# Mutations in a nanobody designed against archaeal nascent polypeptide-associated complex protein

Target sequence: MKLGDRQARRMMERMGINMKEMPGVEEVIIRTAEKEIHIRNAAVSEVNAQGNRVFQVVGEVEEVARERKTFSDEDILLVQQQANVTREKAIAALEEAEGEVARAILKLTS

Starting nanobody (binder), numbered sequentially rather than by an antibody scheme: QVQLVESGGGLVQAGDSLRLSCAASGRTSSILITAWFRQAPGKEREFVAAILLILGLTYYADSVRGRFTISKDNAKNTVNLRMNSLKSEDTAIYYCAAILPGFDARGKKWELYLYWGQGTQVTVSS

Predicted complex (target, then binder):
Amino acid sequence: MKLGDRQARRMMERMGINMKEMPGVEEVIIRTAEKEIHIRNAAVSEVNAQGNRVFQVVGEVEEVARERKTFSDEDILLVQQQANVTREKAIAALEEAEGEVARAILKLTS
Amino acid sequence: QVQLVESGGGLVQAGDSLRLSCAASGRTSSILITAWFRQAPGKEREFVAAILLILGLTYYADSVRGRFTISKDNAKNTVNLRMNSLKSEDTAIYYCAAILPGFDARGKKWELYLYWGQGTQVTVSS
């Protein structure tokens, strides 16, 4: 099938549909409560029509189980040391920060 | 690749209604736009109606606005054209068309793919 057709391009213009490539996209991540869908080497089209922005994504799809965010004893120790708090406070902050050490430290030192 | 098959054409009288269907097969999840065109004897192929599938937005030529309705049936993977209050000037071969975006193998140029059905005849007698 030949790429591009003058009739199709004119129709899209009449409909007010603007479509363009989104350059430089390396990965798209779709995150749900139970899983993440990672689309690598993604080619992304942005479609604008009547005030709506829609993205079409094509790439190498991988589903990754979304584990509950956890943290190690090393993470706990780092928070304890950097924020100068007890182990119990470090654990509570890490739980609230979903296992992100930097965020936990910021909460404890601000 | 996408294959399109039109159905529902026939001979009707002025004032009648008719429903055309466009069945898609192949890589149908990538179809962005499905449209109907028509070609009357001695005339160029002209736009009739289109639907942007992901948003359900519809577009019509002025000559059919208010008389024709384009819609999609996701369960059957078809796009339908309901034609009411048919006139003799609606006599034509009606073609389904599908537009899919794609990229070349090197990812450097975004392009559109256009696919056509073989057409279905609609004849409106006075």
């Amino acid at each position: 099938m030949k790429l591009g057709d003058r009739q199709a391009r004119r129709m899209m213009e009449r409909m007010g549909i603007n479509m363009k490539e989104m350059p430089g996209v390396e990965e798209v991540i779709i995150r749900t409560a139970e899983k993440e869908i990672h689309i690598r080497n993604a080619a992304v089209s942005e479609v604008n029509a009547q005030g709506n922005r829609v993205f079409q994504v094509v790439g190498e799809v991988e589903e990754v189980a979304r584990e509950r965010k956890t943290f190690s004893d090393e993470d706990i120790l780092l928070v304890q040391q950097q924020a100068n708090v007890t182990r119990e406070k470090a654990i509570a902050a890490l739980e609230e920060a979903e296992g992100e050490v930097a965020r936990a430290i910021l909460k404890l030192t601000s | 690749q996408v294959q399109l098959v039109e159905s529902g054409g026939g001979l009707v009288q002025a004032g009648d209604s008719l429903r055309l269907s466009c069945a898609a097969s192949g890589r149908t999840s990538s179809i962005l736009i499905t449209a109907w065109f028509r070609q009357a004897p001695g005339k160029e192929r002209e736009f009739v109606a289109a639907i942007l599938l992901i948003l359900g937005l519809t577009y019509y030529a002025d000559s059919v606005r208010g008389r024709f309705t384009i819609s999609k049936d996701n369960a059957k993977n078809t796009v339908n054209l309901r034609m009411n209050s048919l006139k003799s000037e609606d006599t034509a071969i009606y073609y389904c068309a599908a537009i899919l975006p794609g990229f070349d193998a090197r990812g450097k140029k975004w392009e559109l793919y256009l696919y056509w059905g073989q057409g279905t005849q609609v004849t409106v007698s006075s």

All structures and binding outcomes here are computational predictions, not measurements.

## 1. Ile54Pro

Ile54, in the binder's CDR2, packed against target Val54. Once Ile54Pro was introduced, the predicted interaction persisted essentially unaltered, and the starting design remained the running best. Proline kept the contact, suggesting that a smaller nonpolar residue sufficed.

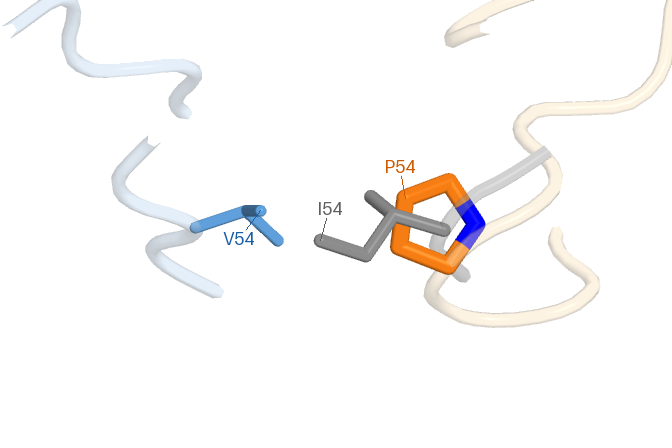
Ile54Pro beside target Val54, with the old side chain gray, the new one orange and target residues blue. In every panel, a dashed line is a polar contact in that particular model; the text goes by what most predictions agree on, which may be fewer bonds.

## 2. Ser30Gly+Leu52Val+Tyr59Asp

CDR1 Ser30 grazed target Gln56; in CDR2, Leu52 grazed target Ala49 and Tyr59 lay against Met15. With these mutations in place, the binder appeared to match the running best in the model, and they were not retained. Val52 reached target Met15 and Ile17, and Asp59 formed a salt bridge with Arg14, without evident net benefit.

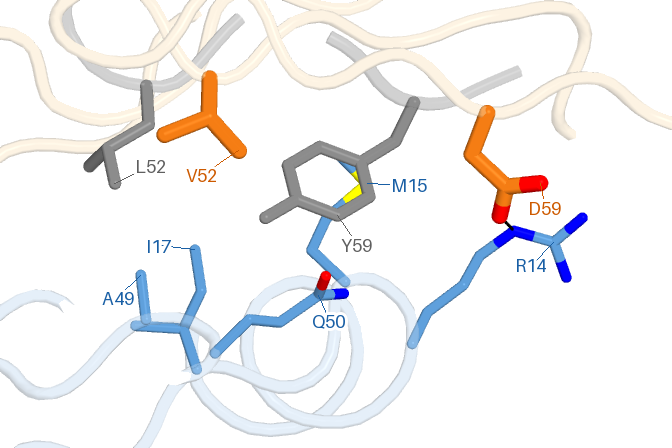
Tyr59Asp and Leu52Val with target Arg14, Met15, Ile17, Ala49 and Gln50.

## 3. Tyr115Ile

CDR3 Tyr115 only brushed target Met1. Probably, Tyr115Ile left the modelled binder binding about as tightly, and it was not kept. Isoleucine made no stable contact, while binder Tyr113 met Met1, so the ring at 115 seemed dispensable.

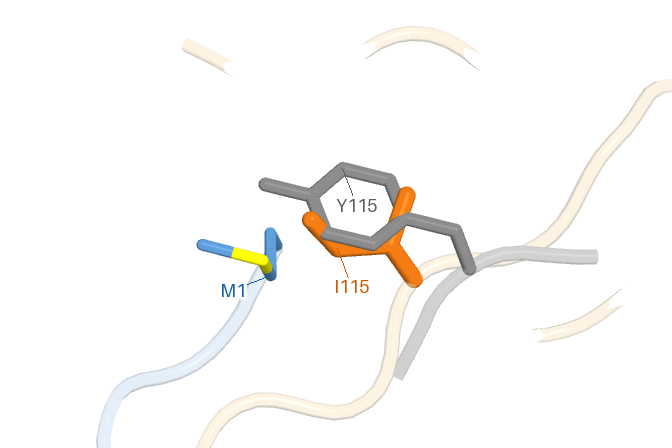
Tyr115Ile near target Met1.

## 4. Ser30Phe+Leu57Tyr+Ile99Lys

Binder Ser30 grazed target Gln56, CDR2 Leu57 contacted Gln50, and CDR3 Ile99 rested on the helix residue Met11. In silico, this combination lowered affinity, and it was discarded. The mutant could not be placed reliably. Burying a lysine charge against methionine may have been costly, though either new ring could also have contributed.

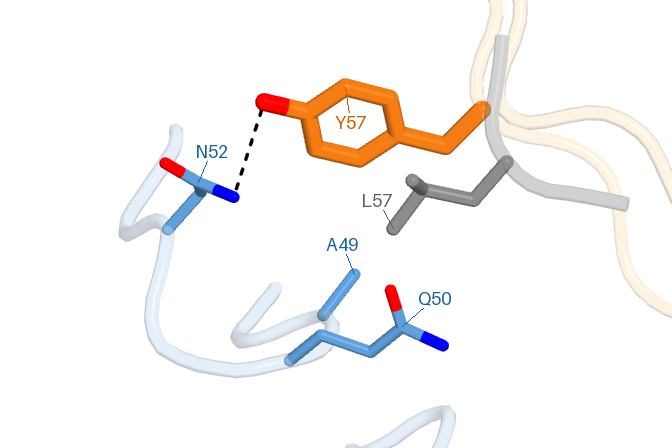
Leu57Tyr with target Ala49, Gln50 and Asn52.

## 5. Tyr113Ser

CDR3 Tyr113 made marginal contact with target Leu3. Relative to the running best, Tyr113Ser improved predicted binding, and this mutant took its place. Serine had no persistent contact, but binder Trp110 gained a backbone hydrogen bond to target Arg9, and binder Phe47 and Leu57 reached Met15 and Ala49, respectively. Removing a bulky, little-used ring may have let the binder settle better.

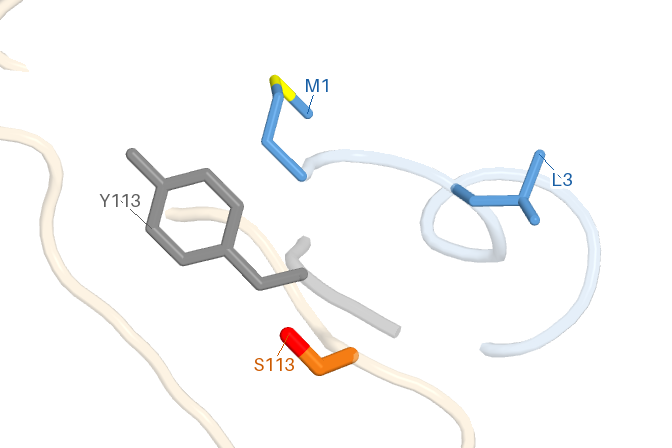
Tyr113Ser near target Met1 and Leu3.

## 6. Leu57Met+Phe103Tyr+Arg106Glu

Binder Leu57 lay against target Ala49 and Gln50; in CDR3, Phe103 covered target Ala43 and Val58, and Arg106 had no lasting partner. When these mutations were introduced, predicted binding was weakened, so they were dropped. Met57 kept leucine's contacts, but Tyr103 exchanged its nonpolar packing for a hydrogen bond to target Glu21, possibly a poor trade.

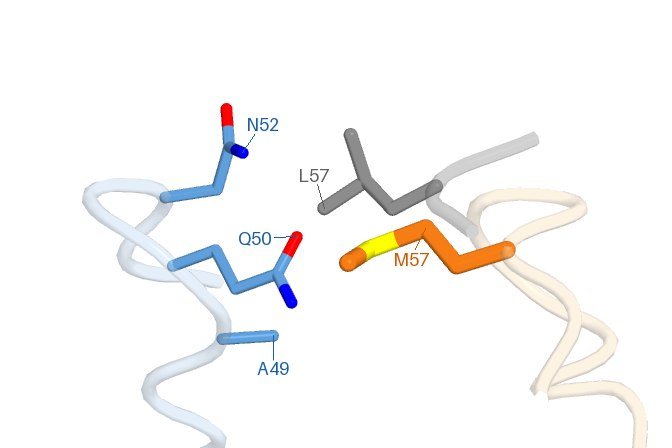
Leu57Met with target Ala49, Gln50 and Asn52.

## 7. Phe103Tyr

This mutant changed only binder Phe103, which covered target Ala43 and Val58. Once Phe103Tyr was introduced, the computed interaction weakened, and phenylalanine stayed. Tyrosine merely skimmed Ala43, and binder Trp110 lost its contacts with target Arg9 and Val44. In this background, the hydroxyl apparently unsettled the ring's packing.

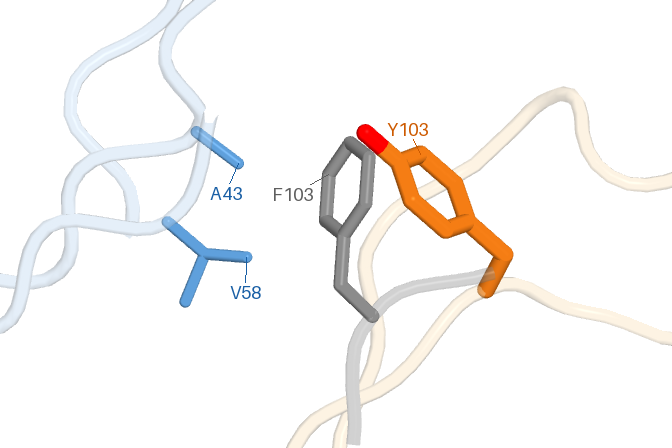
Phe103Tyr with target Ala43 and Val58.

## 8. Leu32Ser+Leu55Asp+Ile99Ser

CDR1 Leu32 grazed target Met12, CDR2 Leu55 contacted Asn52 and Val54, and CDR3 Ile99 sat on Ala8, Met11 and Met12. With these mutations in place, the binder appeared to underperform the running best by a wide predicted margin and was set aside. No reliable binding mode emerged, plausibly because all three loops lost hydrophobic side chains together.

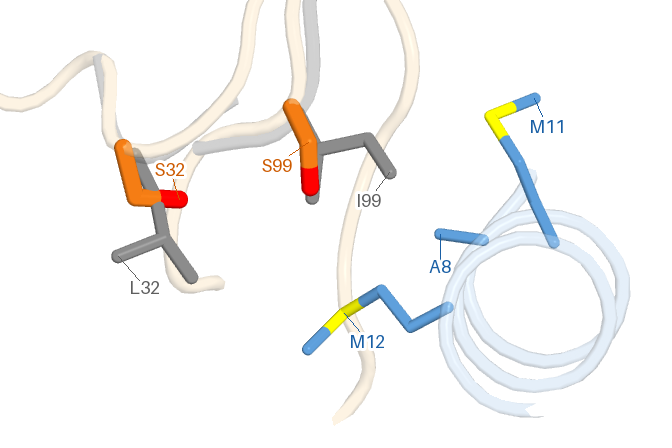
Ile99Ser and Leu32Ser, laid onto the earlier design's pose, with target Ala8, Met11 and Met12.

## 9. Leu112Ile

CDR3 Leu112 packed against target Ala8, Arg9, Met12 and Met19, with a backbone hydrogen bond to Asp5. Leu112Ile probably left the modelled binder binding less tightly, and it was not adopted. Isoleucine preserved these contacts, but binder Leu57 lost target Ala49 and Gln50, and Ile99 lost Ala8. The local contacts did not explain the decline.

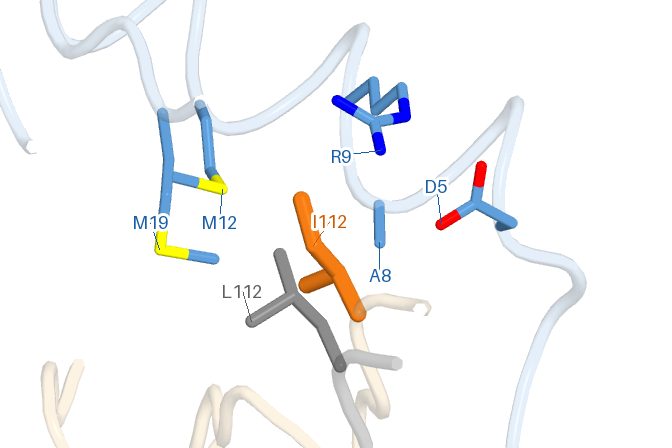
Leu112Ile with target Asp5, Ala8, Arg9, Met12 and Met19.

## 10. Leu52Phe

Binder Leu52 lay just within reach of target Ala49. In silico, Leu52Phe lowered affinity, and leucine was retained. The ring reached target Val47 and Val54, but binder Ile54, Leu55 and Leu57 each lost a contact, suggesting that its bulk displaced the rest of CDR2.

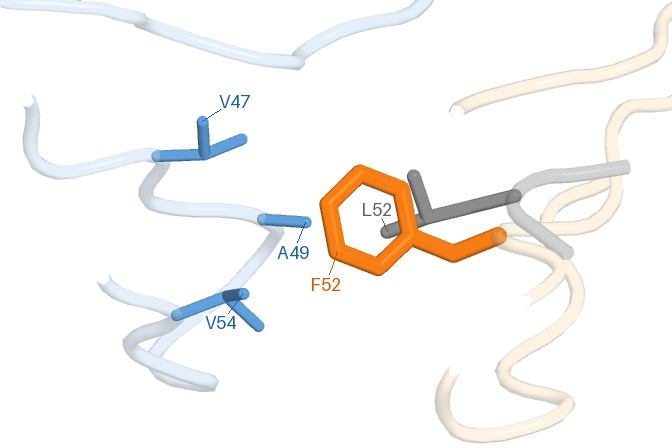
Leu52Phe with target Val47, Ala49 and Val54.

## 11. Ile54Val+Pro101Leu+Ala105Asn

Binder Ile54 touched target Val54; in CDR3, Pro101 touched target Gln56 and Ala105 had no steady partner. The effect of this variant on predicted binding was to improve it, and it became the running best. Leu101 spanned target Met19 and Gln56, and binder Leu32 gained packing against Met12 and Val47. Binder Val54 kept isoleucine's contact, and Asn105 stayed free. Better hydrophobic filling by Leu101 was a plausible cause, although no mutant isolated it.

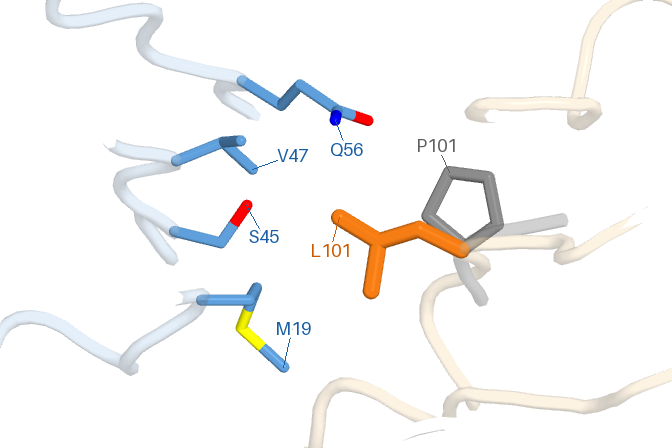
Pro101Leu with target Met19, Ser45, Val47 and Gln56.

## 12. Leu32Tyr+Tyr59Ser+Ile99Thr

Binder Leu32 contacted target Met12 and Val47, Tyr59 contacted Ile17 and Gln50, and Ile99 contacted Met11 and Met12. When these mutations were introduced, computed binding was greatly weakened, and none was kept. Tyr32 hydrogen-bonded to target Gln56 but left Met12, Ser59 only grazed Met15, and Thr99 lost Met11. The polar gain probably could not offset the lost hydrophobic cover.

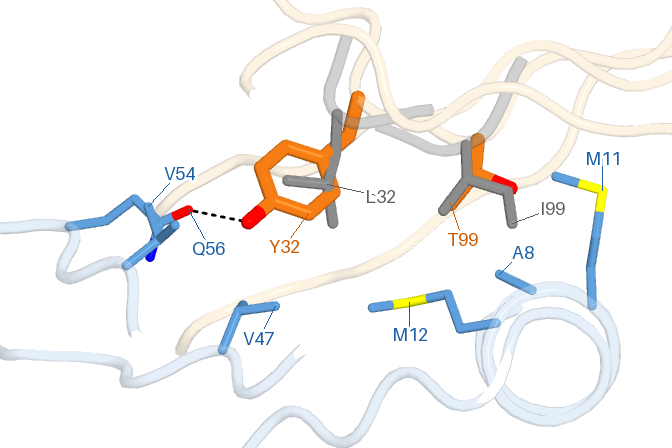
Leu32Tyr and Ile99Thr with target Ala8, Met11, Met12, Val47, Val54 and Gln56.

## 13. Leu57Met

Binder Leu57, here changed alone, rested on target Ala49 and Gln50. Once Leu57Met was introduced, the predicted interaction weakened, leaving the running best unchanged. Methionine moved to target Asn52, while binder Val54 and Leu55 each lost a contact. Leucine's branched shape may have seated CDR2 better.

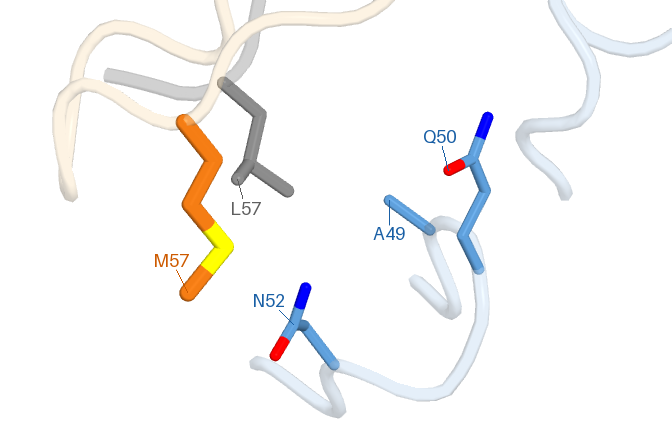
Leu57Met beside target Ala49, Gln50 and Asn52.

## 14. Tyr59Phe+Ser113Arg+Leu114Asn

Binder Tyr59 contacted target Ile17 and Gln50, and Ser113 now touched Lys2. CDR3 Leu114 paired its backbone with target Leu3 and packed against Leu3, Gln7, Ala8 and Met11. With these mutations in place, the binder appeared to fall far below the running best in the model and was discarded. The pose shifted: Phe59 kept tyrosine's partners, Arg113 had none, and Asn114 hydrogen-bonded to the target's Asp5 backbone instead of Leu3. Loss of the leucine anchor was a likely contributor.

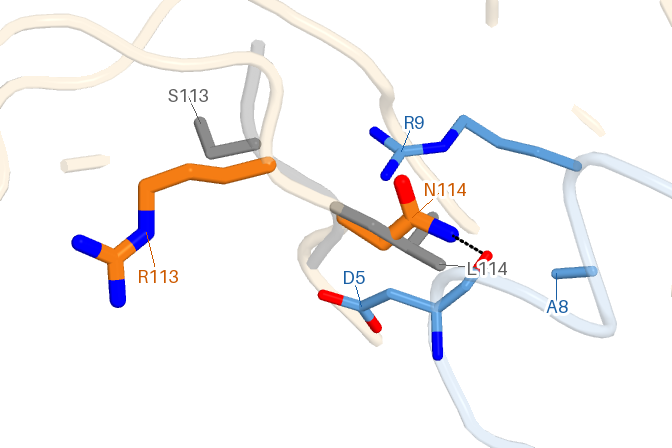
Leu114Asn and Ser113Arg, with the old binder laid onto the new pose, near target Asp5, Ala8 and Arg9.

## 15. Phe103Tyr

Binder Phe103 still covered target Ala43 and Val58 in the current background. Probably, Phe103Tyr left the modelled binder binding just as tightly, and it was not carried forward. Unlike in mutant 7, tyrosine kept both contacts, suggesting that tolerance of the hydroxyl depended on the surrounding residues.

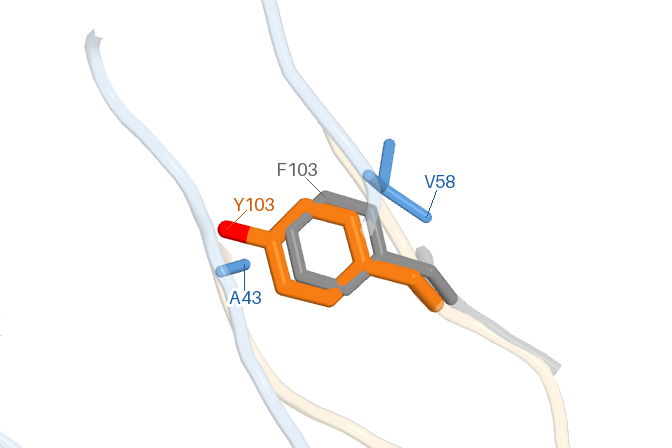
Phe103Tyr beside target Ala43 and Val58.

## 16. Ile33Leu+Leu101Pro+Leu114Met

CDR1 Ile33 contacted target Met12 and Ile17, binder Leu101 spanned Met19 and Gln56, and Leu114 held Leu3, Gln7, Ala8 and Met11. In silico, these mutations lowered affinity, and they were dropped. Leu33 moved to target Met15, Pro101 lost Met19, and Met114 lost Gln7 and Ala8. All three remained nonpolar, so shape probably mattered too.

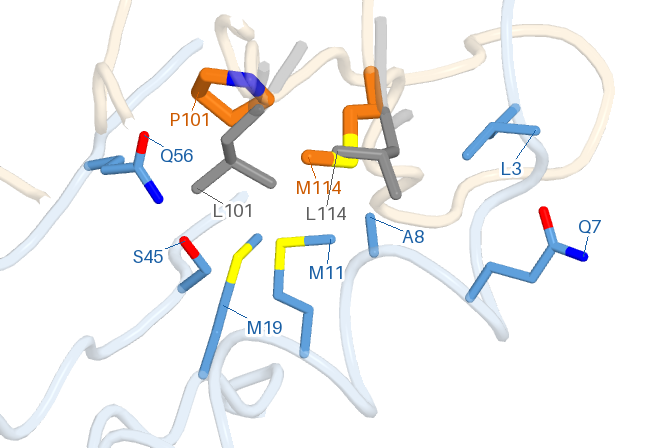
Leu114Met and Leu101Pro with target Leu3, Gln7, Ala8, Met11, Met19, Ser45 and Gln56.

## 17. Leu55Ile+Leu112Ile+Ser113Glu

Binder Leu55 contacted target Asn52 and Val54, Leu112 hydrogen-bonded to Asp5 and packed against Arg9, Met12 and Met19, and Ser113 touched Lys2. Relative to the running best, this variant reduced predicted binding and was not retained. Ile55 kept its partners and Glu113 formed a salt bridge with target Lys2, but Ile112 lost the Asp5 bonds. Given mutant 9, Leu112Ile was a likely contributor.

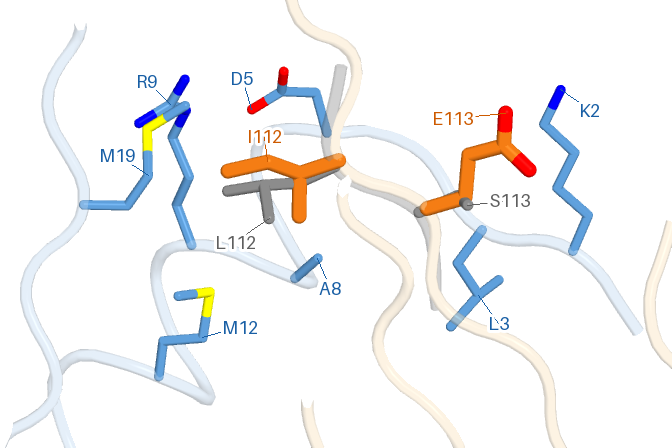
Leu112Ile and Ser113Glu with target Lys2, Leu3, Asp5, Ala8, Arg9, Met12 and Met19.

## 18. Leu57Asn

Binder Leu57 packed against target Ala49 and Gln50. When Leu57Asn was introduced, predicted binding was weakened, and leucine stayed. Asparagine hydrogen-bonded to target Asn52, but binder Leu55 lost that residue and Thr58 lost its backbone bond to Gln50. As with methionine in mutant 13, leaving Ala49 and Gln50 seemed to unseat CDR2.

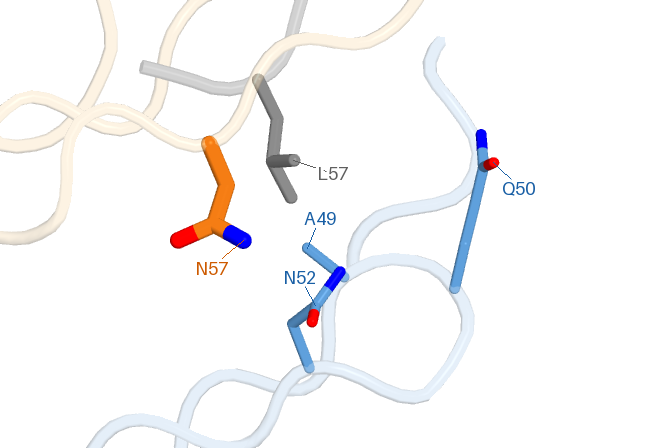
Leu57Asn with target Ala49, Gln50 and Asn52.

## Final design and target preferences

The best design was mutant 11, carrying Ile54Val+Pro101Leu+Ala105Asn+Tyr113Ser. It was predicted to bind far better than the starting nanobody, with moderate confidence in the interface.

Final sequence: QVQLVESGGGLVQAGDSLRLSCAASGRTSSILITAWFRQAPGKEREFVAAILLVLGLTYYADSVRGRFTISKDNAKNTVNLRMNSLKSEDTAIYYCAAILLGFDNRGKKWELSLYWGQGTQVTVSS

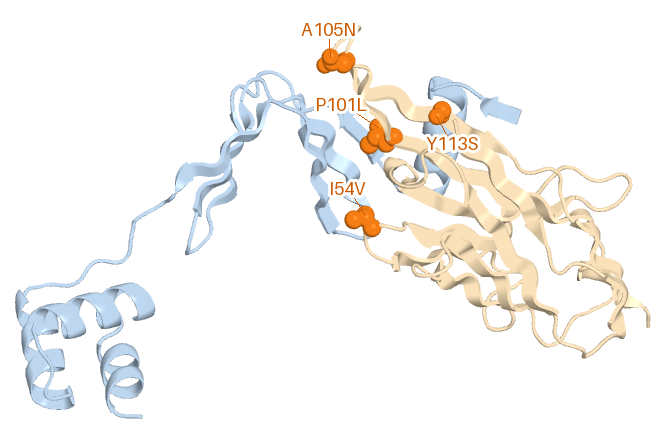
The final complex, with the target pale blue, the binder pale orange and side chains differing from the start shown as orange spheres.

The predictions favored hydrophobic cover of the target's methionine-rich helix (Met11, Met12 and Met15) and nearby Ile17 and Met19. Binder Leu32, Ile33, Ile99, Leu101 and Leu112 supplied aliphatic packing, alongside framework Phe37 and Phe47. Binder Leu112, Leu114 and Trp116 also paired their backbones with target Asp5, Leu3 and Met1, respectively, while a small serine suited position 113.

On the target's strands, aromatic binder Phe103 and Trp110 covered Ala43 and Val58. In CDR2, the predictions favored leucine at 57 against target Ala49 and Gln50, and tolerated several nonpolar residues at 54.

They disfavored phenylalanine at binder position 52, isoleucine at 112, methionine or asparagine at 57, and combinations placing polar residues at 99 or 114. Mutants that gained a salt bridge showed no predicted advantage, and those that traded close packing for a side-chain hydrogen bond fared worse.